# Shaping a minibinder against a Phytophthora RxLR effector

The target was an RxLR effector protein, or possibly one domain of it, from Phytophthora, a genus of plant pathogens.

Target sequence: MHGSFDLYAVELETFLRRVNVWSGIEDPIGARSSTSDTQFAMMDNIARGAILHGVPTADAELIGHEMNAHEMWTRFGNMQTKREYANYIFARQQLYANKYTHERNMNDWLREM

Starting minibinder, 69 residues: DARRKNIIYNAKFVIKVLKNGDGIDAKTLREYLEAAIILFKNYPDLSEEDQKIVDEAIELMEEFLKKHS

Predicted structure:
């Protein structure tokens, strides 16, 4: 179930490209070399804000201390990749556990009646 | 809260840039401010003190965009 991250990533990139901020995430070295210090700082601040606004609060606390928006986005992406694998394993475990628990609970319920 | 700290830092930075004229050309700054306004207007649950800072930043940004449209 990584579709919500993929949709968020597309929406974030689309928005930031419209306002010419996405290059600060995609290529921070190139963006910094083609802008003043103040311009890059503003570009980076906007990108950081957009990332943090769109992620769950717990994730914002984990990535919010990175040095720049590029590092924030990179870390968030890596976290999502790890979660998708873990969620897959967890979902399989929940499927087996729920099937066993559900059948057991139903039998217990019927027995008590 | 990292999100709250970020928005307040951003608001203060924008205020500084707009008051000091820190060498960003008006055309480029216009694009950045359009993004910033969206972020600032969609941030709920700020204290009265923090909301005042964000509101000042929004006012200055909107004045800039109107003047340089």
């Amino acid at each position: 179930m990584h579709g919500s991250f993929d949709l968020y990533a597309v929406e974030l990139e689309t928005f930031l490209r419209r306002v010419n901020v996405w290059s600060g995430i995609e290529d921070p070295i190139g963006a910094r070399s083609s802008t003043s210090d103040t311009q890059f700082a503003m570009m980076d601040n906007i990108a950081r804000g957009a990332i943090l606004h769109g992620v769950p609060t717990a994730d914002a606390e984990l990535i919010g201390h990175e040095m720049n928006a590029h590092e924030m986005w990179t870390r968030f992406g890596n976290m999502q990749t790890k979660r998708e694998y873990a969620n897959y394993i967890f979902a399989r475990q929940q499927l087996y556990a729920n099937k066993y628990t559900h059948e057991r609970n139903m039998n217990d319920w019927l027995r008590e009646m | 809260d990292a999100r709250r700290k970020n928005i307040i830092y951003n608001a203060k930075f924008v205020i500084k840039v707009l008051k000091n004229g820190d060498g960003i050309d008006a055309k480029t700054l216009r694009e950045y401010l359009e993004a910033a306004i969206i972020l600032f207007k969609n941030y709920p649950d700020l204290s009265e003190e923090d909301q005042k800072i964000v509101d000042e930043a929004i006012e200055l940004m909107e004045e800039f965009l109107k003047k340089h449209s």

The site was mostly helical. It included the target's F15, V19 and V21, a stretch from T38 to H53 containing M42 and I46, and a patch from V55 to E61. The binder met it mainly with its first two helices.

All structures and binding effects here are model predictions, so experiments might tell a different story. Each design was compared with the parent sequence, meaning the best one so far.

## Design 1: F13->D

Predicted affinity fell with F13->D. In the binder's first helix, F13 had rested against the target's A41 and M42, whereas aspartate only grazed target N45. A short, charged side chain was probably a poor cover for this nonpolar patch.

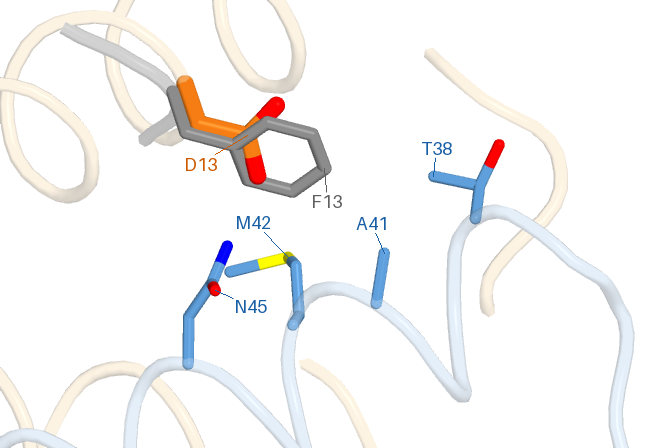
F13->D near target A41, M42 and N45, with the old side chain in gray, the new one in orange and target residues in blue. Each close-up shows one of several predicted models, with close polar atoms joined by dashes; the text follows the consensus of the predictions, so the two can differ.

## Design 2: Y9->N

Y9->N left predicted affinity about where it was. The first-helix tyrosine had leaned on the target's N45, and the smaller asparagine made no lasting contact. Binder V14 picked up target M42, and the ring appeared dispensable.

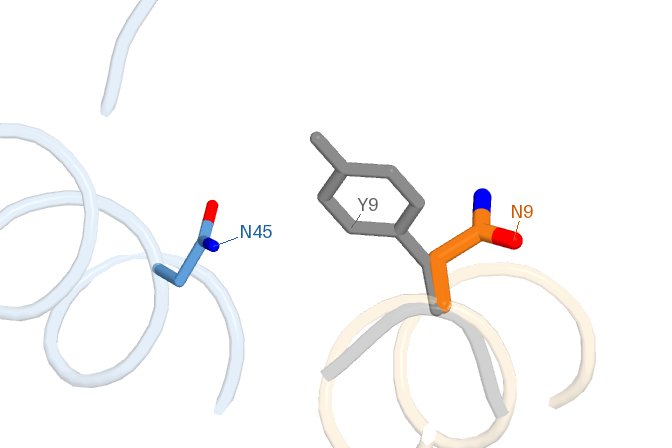
Y9->N beside target N45.

## Design 3: A35->S

A35->S brought a large predicted loss. Alanine in the binder's second helix had nestled against the target's F15 and V19. With serine, the complex could not be modelled reliably, so the explanation is tentative: a hydroxyl may be costly in such a snug, greasy spot.

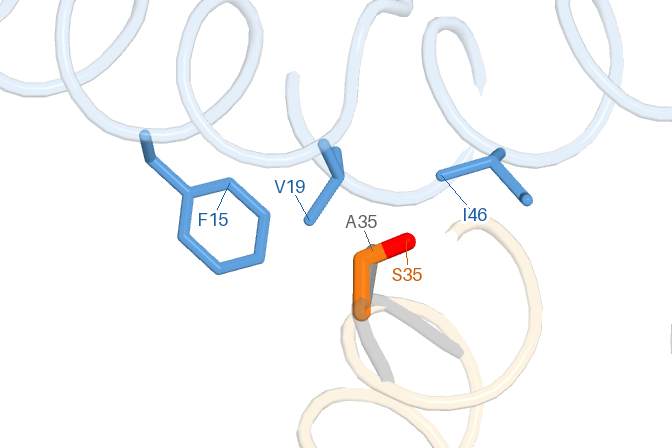
A35->S with target F15, V19 and I46.

## Design 4: N6->Y

With N6->Y, predicted affinity hardly moved. The first-helix asparagine had touched the target's L52. Tyrosine kept that contact, lay along target R48 and hydrogen-bonded to both R48 and N45. Meanwhile, binder E31 lost its hydrogen bond to target N20, which may have helped offset the additions.

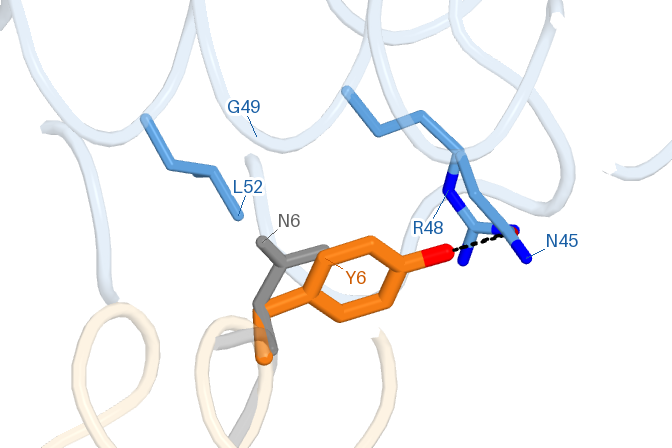
N6->Y with target N45, R48, G49 and L52.

## Design 5: L39->F

Predicted affinity fell sharply with L39->F. This second-helix leucine had fitted against the target's I46, G49 and A50. The mutant's placement was too uncertain to read contacts from, but a rigid ring may have been too bulky so close to the target helix.

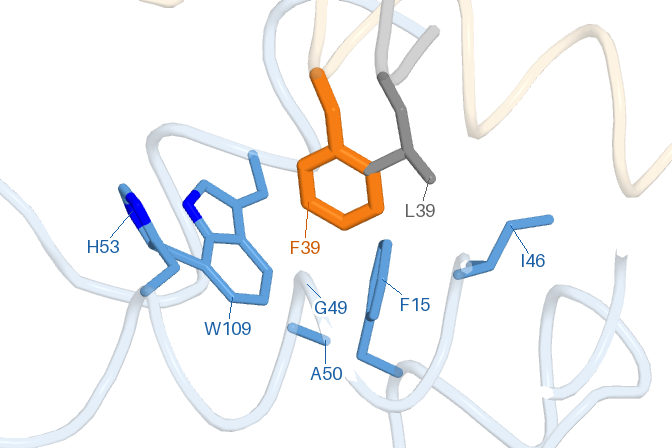
L39->F among target residues including I46, G49, A50 and H53.

## Design 6: Y32->I

The mutation Y32->I caused a large predicted loss. From the second helix, tyrosine had spanned the target's V21, Q39, M42, M43 and I46 and hydrogen-bonded to Q39. Isoleucine held only the methionines, and binder I24 slipped off target Q39 and M42. Losing the polar group may have mattered, as may introducing a branch next to the backbone.

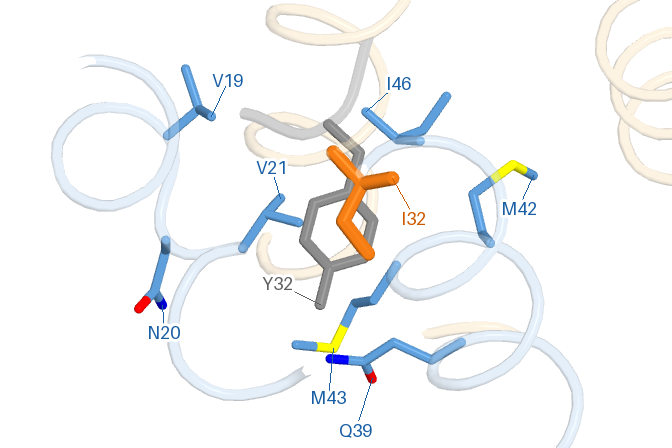
Y32->I with target V21, Q39, M42, M43 and I46.

## Design 7: Y32->N

Y32->N made little difference to predicted affinity. Asparagine preserved the hydrogen bond to the target's Q39, added one to the backbone of V19, and still touched M42 and I46. Since tyrosine and asparagine both bonded to Q39 and isoleucine did not, polar anchoring seemed more important here than size.

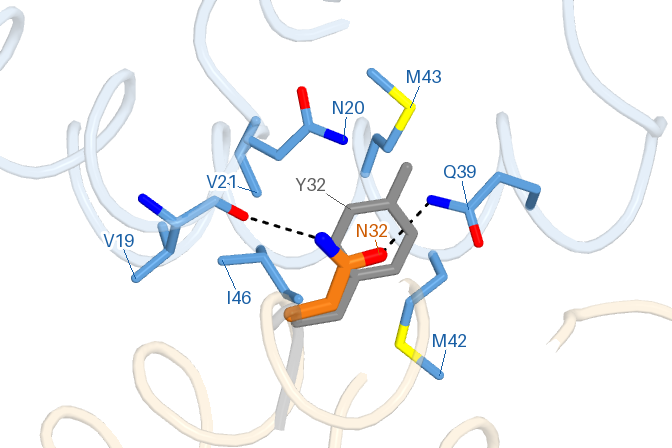
Y32->N with target V19, Q39, M42 and I46.

## Design 8: N42->S

Predicted affinity was essentially unchanged by N42->S. Both side chains, on the binder's second helix, merely brushed the target's H53. Exchanging small polar residues at the rim probably left little to gain or lose.

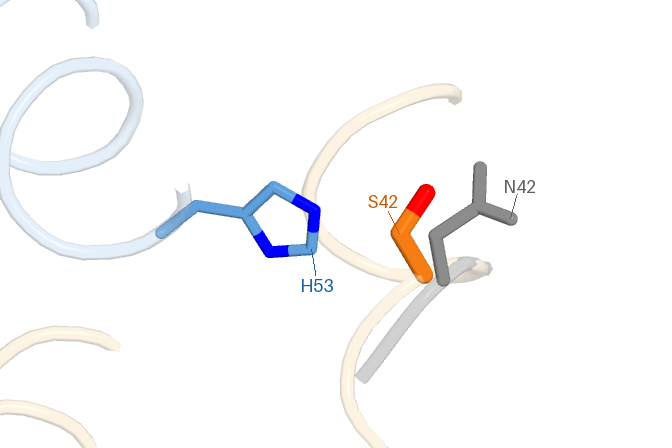
N42->S near target H53.

## Design 9: L29->V

L29->V produced a predicted loss. Valine still reached the target's M42 from the second helix, as leucine had, but the binder's loop residue I24 lost its hold on target T38, Q39 and M42. Leucine may therefore have helped position that loop.

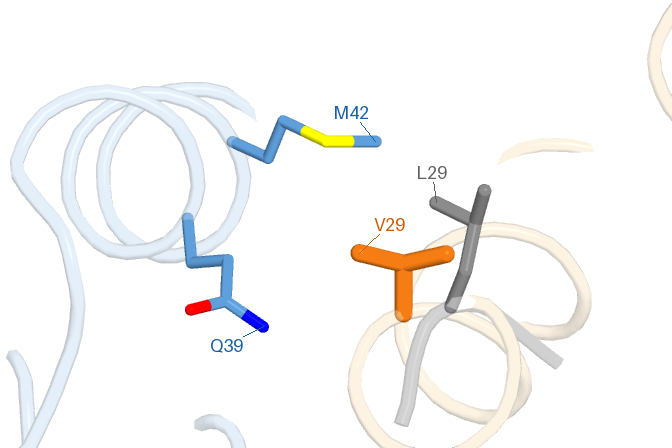
L29->V with target Q39 and M42.

## Design 10: L29->I

For L29->I, predicted affinity dropped steeply. Contact with the target's M42 again survived while binder I24 came away from the target. Isoleucine matches leucine in size but, like valine, branches at its first side-chain carbon, which suggests that shape was the problem. The contacts did not explain why it fared worse than valine.

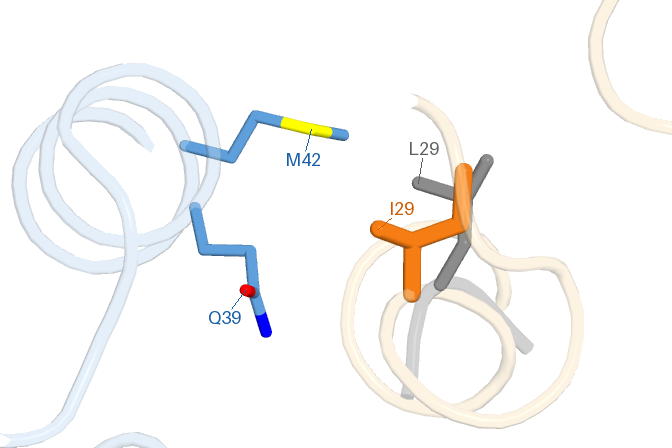
L29->I with target Q39 and M42.

## Design 11: L39->Q

L39->Q yielded no clear predicted gain or loss. Glutamine stayed against the target's G49 and traded leucine's nonpolar contacts with I46 and A50 for a hydrogen bond to the I46 backbone. Taken with the phenylalanine result, this hinted that the position tolerates polarity better than a bulky ring.

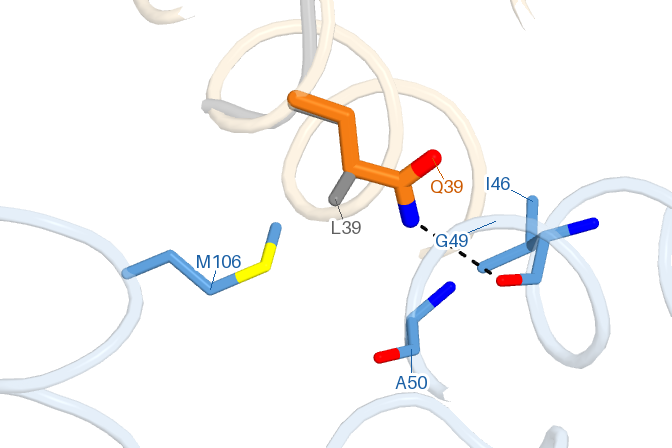
L39->Q with target I46, G49 and A50, the old binder overlaid on the new pose.

## Design 12: D1->Y

Predicted affinity declined with D1->Y. The binder's terminal aspartate had only skimmed the target's E61, while tyrosine hydrogen-bonded to it through the backbone. Removing a negative charge near a glutamate would ordinarily seem helpful, and the contacts did not account for the result.

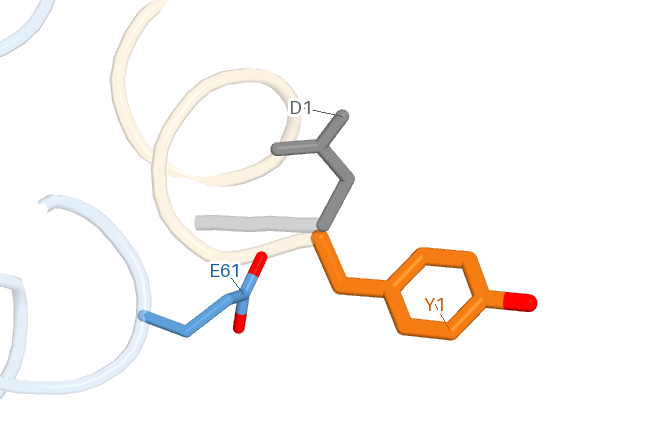
D1->Y beside target E61.

## Design 13: N10->Q

N10->Q held predicted affinity roughly level. Like the first-helix asparagine, glutamine lay against the target's N45 and hydrogen-bonded to its backbone. Around target M42, binder V14 and V17 took over from L29 and L33. The longer amide apparently did the same job.

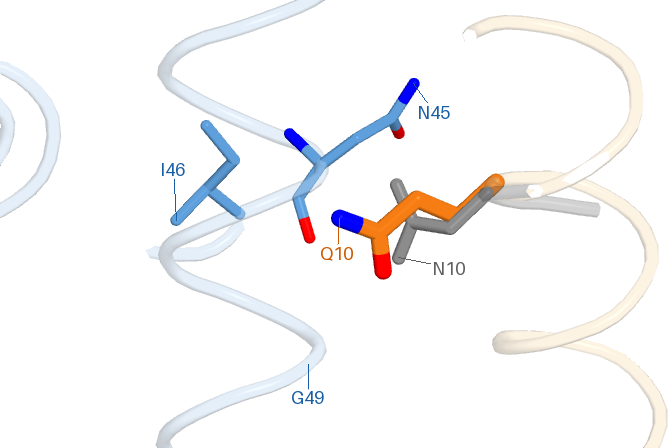
N10->Q with target N45, I46 and G49.

## Design 14: F13->K

A large predicted loss followed F13->K. Lysine gave up the ring's contact with the target's A41 and scarcely reached M42, which binder I24 and L33 also let go of. With both charges disfavored, the likeliest reading was that this position needs nonpolar bulk.

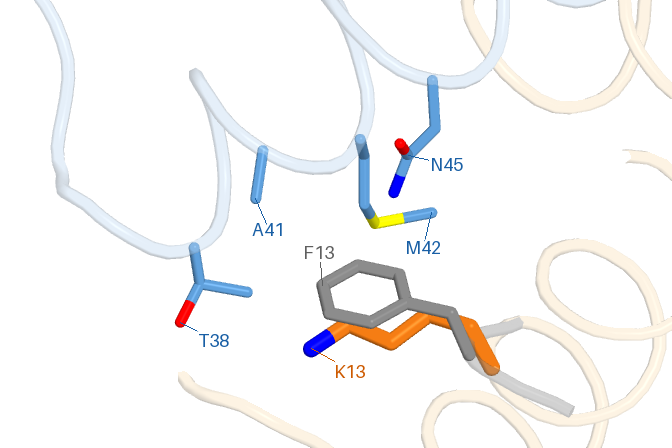
F13->K with target T38, A41, M42 and N45.

## Design 15: L60->M

Predicted affinity rose with L60->M, and this design replaced the starting one as the parent sequence. Neither residue, in the binder's third helix, made a persistent contact with the target. Flexible methionine might have helped the binder's own helices settle together, but the interface offered no explanation.

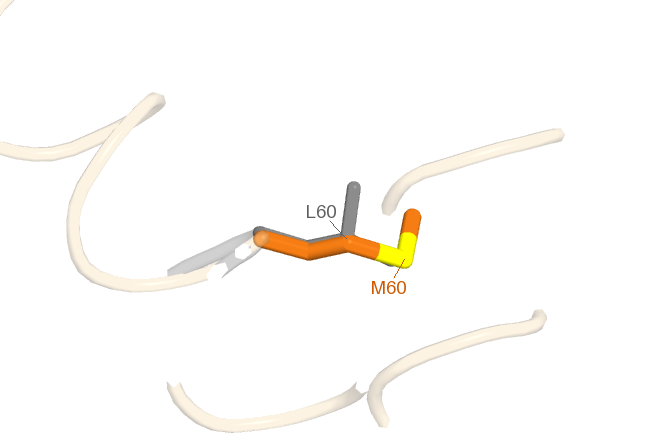
L60->M, with no target residue near enough to be drawn.

## Design 16: R3->K

R3->K gave a predicted gain and joined M60 in the parent sequence. Near the start of the first helix, arginine had hydrogen-bonded to the backbone of the target's L52 and V55 and touched L52, T57 and A60. Lysine kept all of this except the T57 contact, which had included a hydrogen bond. Its compact charged tip may have suited the backbone carbonyls better than arginine's broad one.

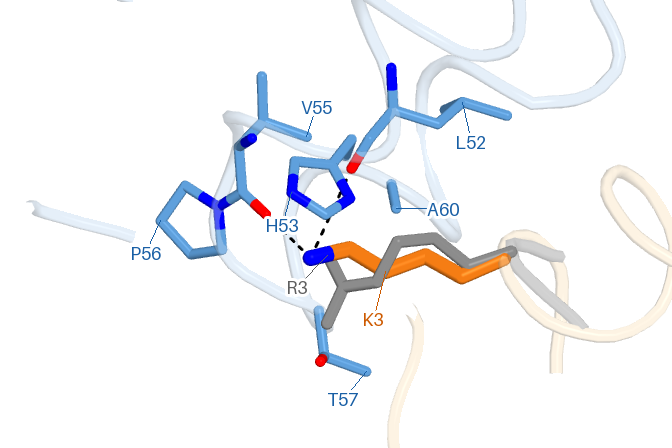
R3->K with target L52, V55, T57 and A60.

## Design 17: V14->I

Against the updated parent sequence, V14->I had little effect on predicted affinity. Both first-helix side chains sat at the fringe of the target's M42. Binder V17 gained contact with that methionine as L33 lost it, perhaps an even exchange.

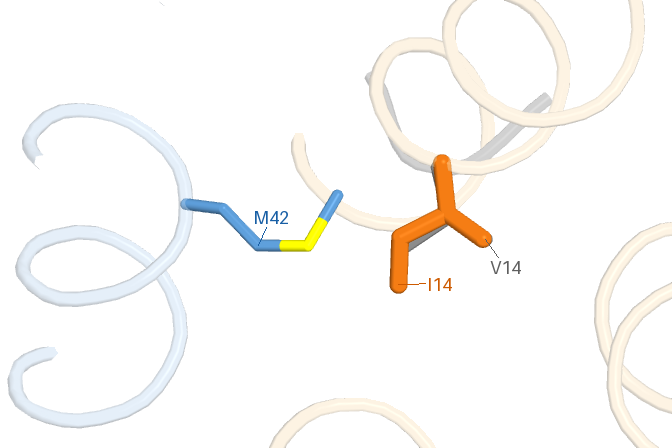
V14->I near target M42.

## Design 18: N10->L

Predicted affinity stayed about the same with N10->L. Leucine could not form asparagine's hydrogen bond to the backbone of the target's N45, but it still touched N45 and also reached I46. As either amide or leucine served here, nonpolar contact could apparently stand in for that bond.

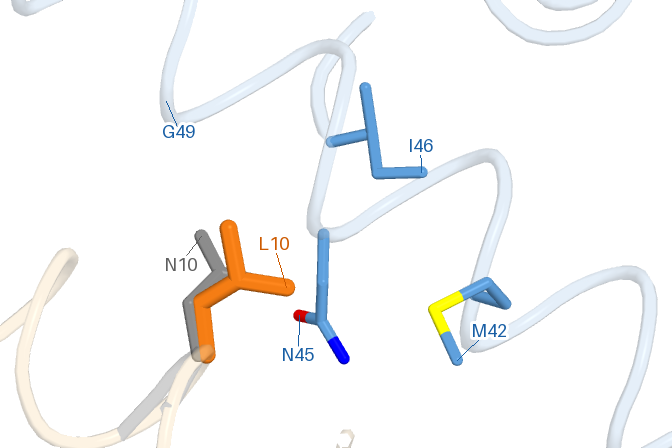
N10->L with target M42, N45, I46 and G49.

## The final design

The best design carried L60->M and R3->K. Together they gave a large predicted gain in affinity over the start, with a confidently modelled interface.

Final sequence: DAKRKNIIYNAKFVIKVLKNGDGIDAKTLREYLEAAIILFKNYPDLSEEDQKIVDEAIEMMEEFLKKHS

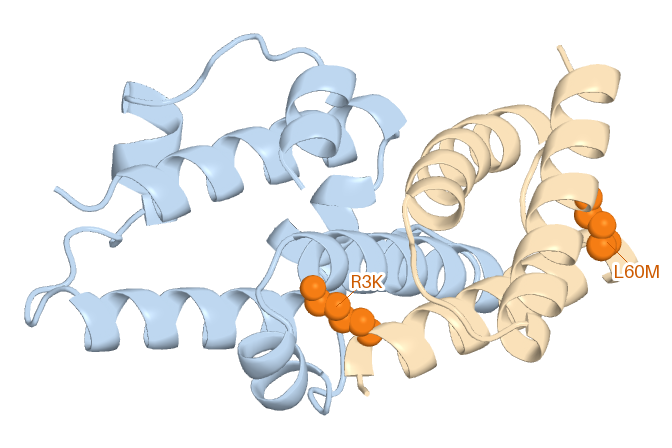
The final complex, with the target in pale blue, the binder in pale orange and the side chains changed from the start as orange spheres.

## What this target wants

The predictions favor a closely fitted nonpolar cover over the target's M42, built from the binder's F13, I24, L29, Y32 and L33. They favor keeping phenylalanine at binder position 13 and avoiding either charge there. At 29 they prefer leucine to valine or isoleucine, probably because it supports the I24 loop. Position 32 appears to need a hydrogen bond to target Q39, which tyrosine or asparagine can supply.

Further along the second helix, the models favor alanine over serine at binder position 35, facing target F15 and V19. Position 39 accepts leucine or glutamine, while phenylalanine is best avoided. Both warnings come from designs whose structures were uncertain.

At the binder's N-terminal end, the predictions prefer lysine at 3, bonded to the backbone of target L52 and V55, and aspartate over tyrosine at 1, despite the like charge of target E61. Away from the interface, they favor methionine at binder position 60. Binder positions 6, 9, 10, 14 and 42 tolerated the mutations tried, and extra hydrogen bonds alone were no guarantee of higher predicted affinity.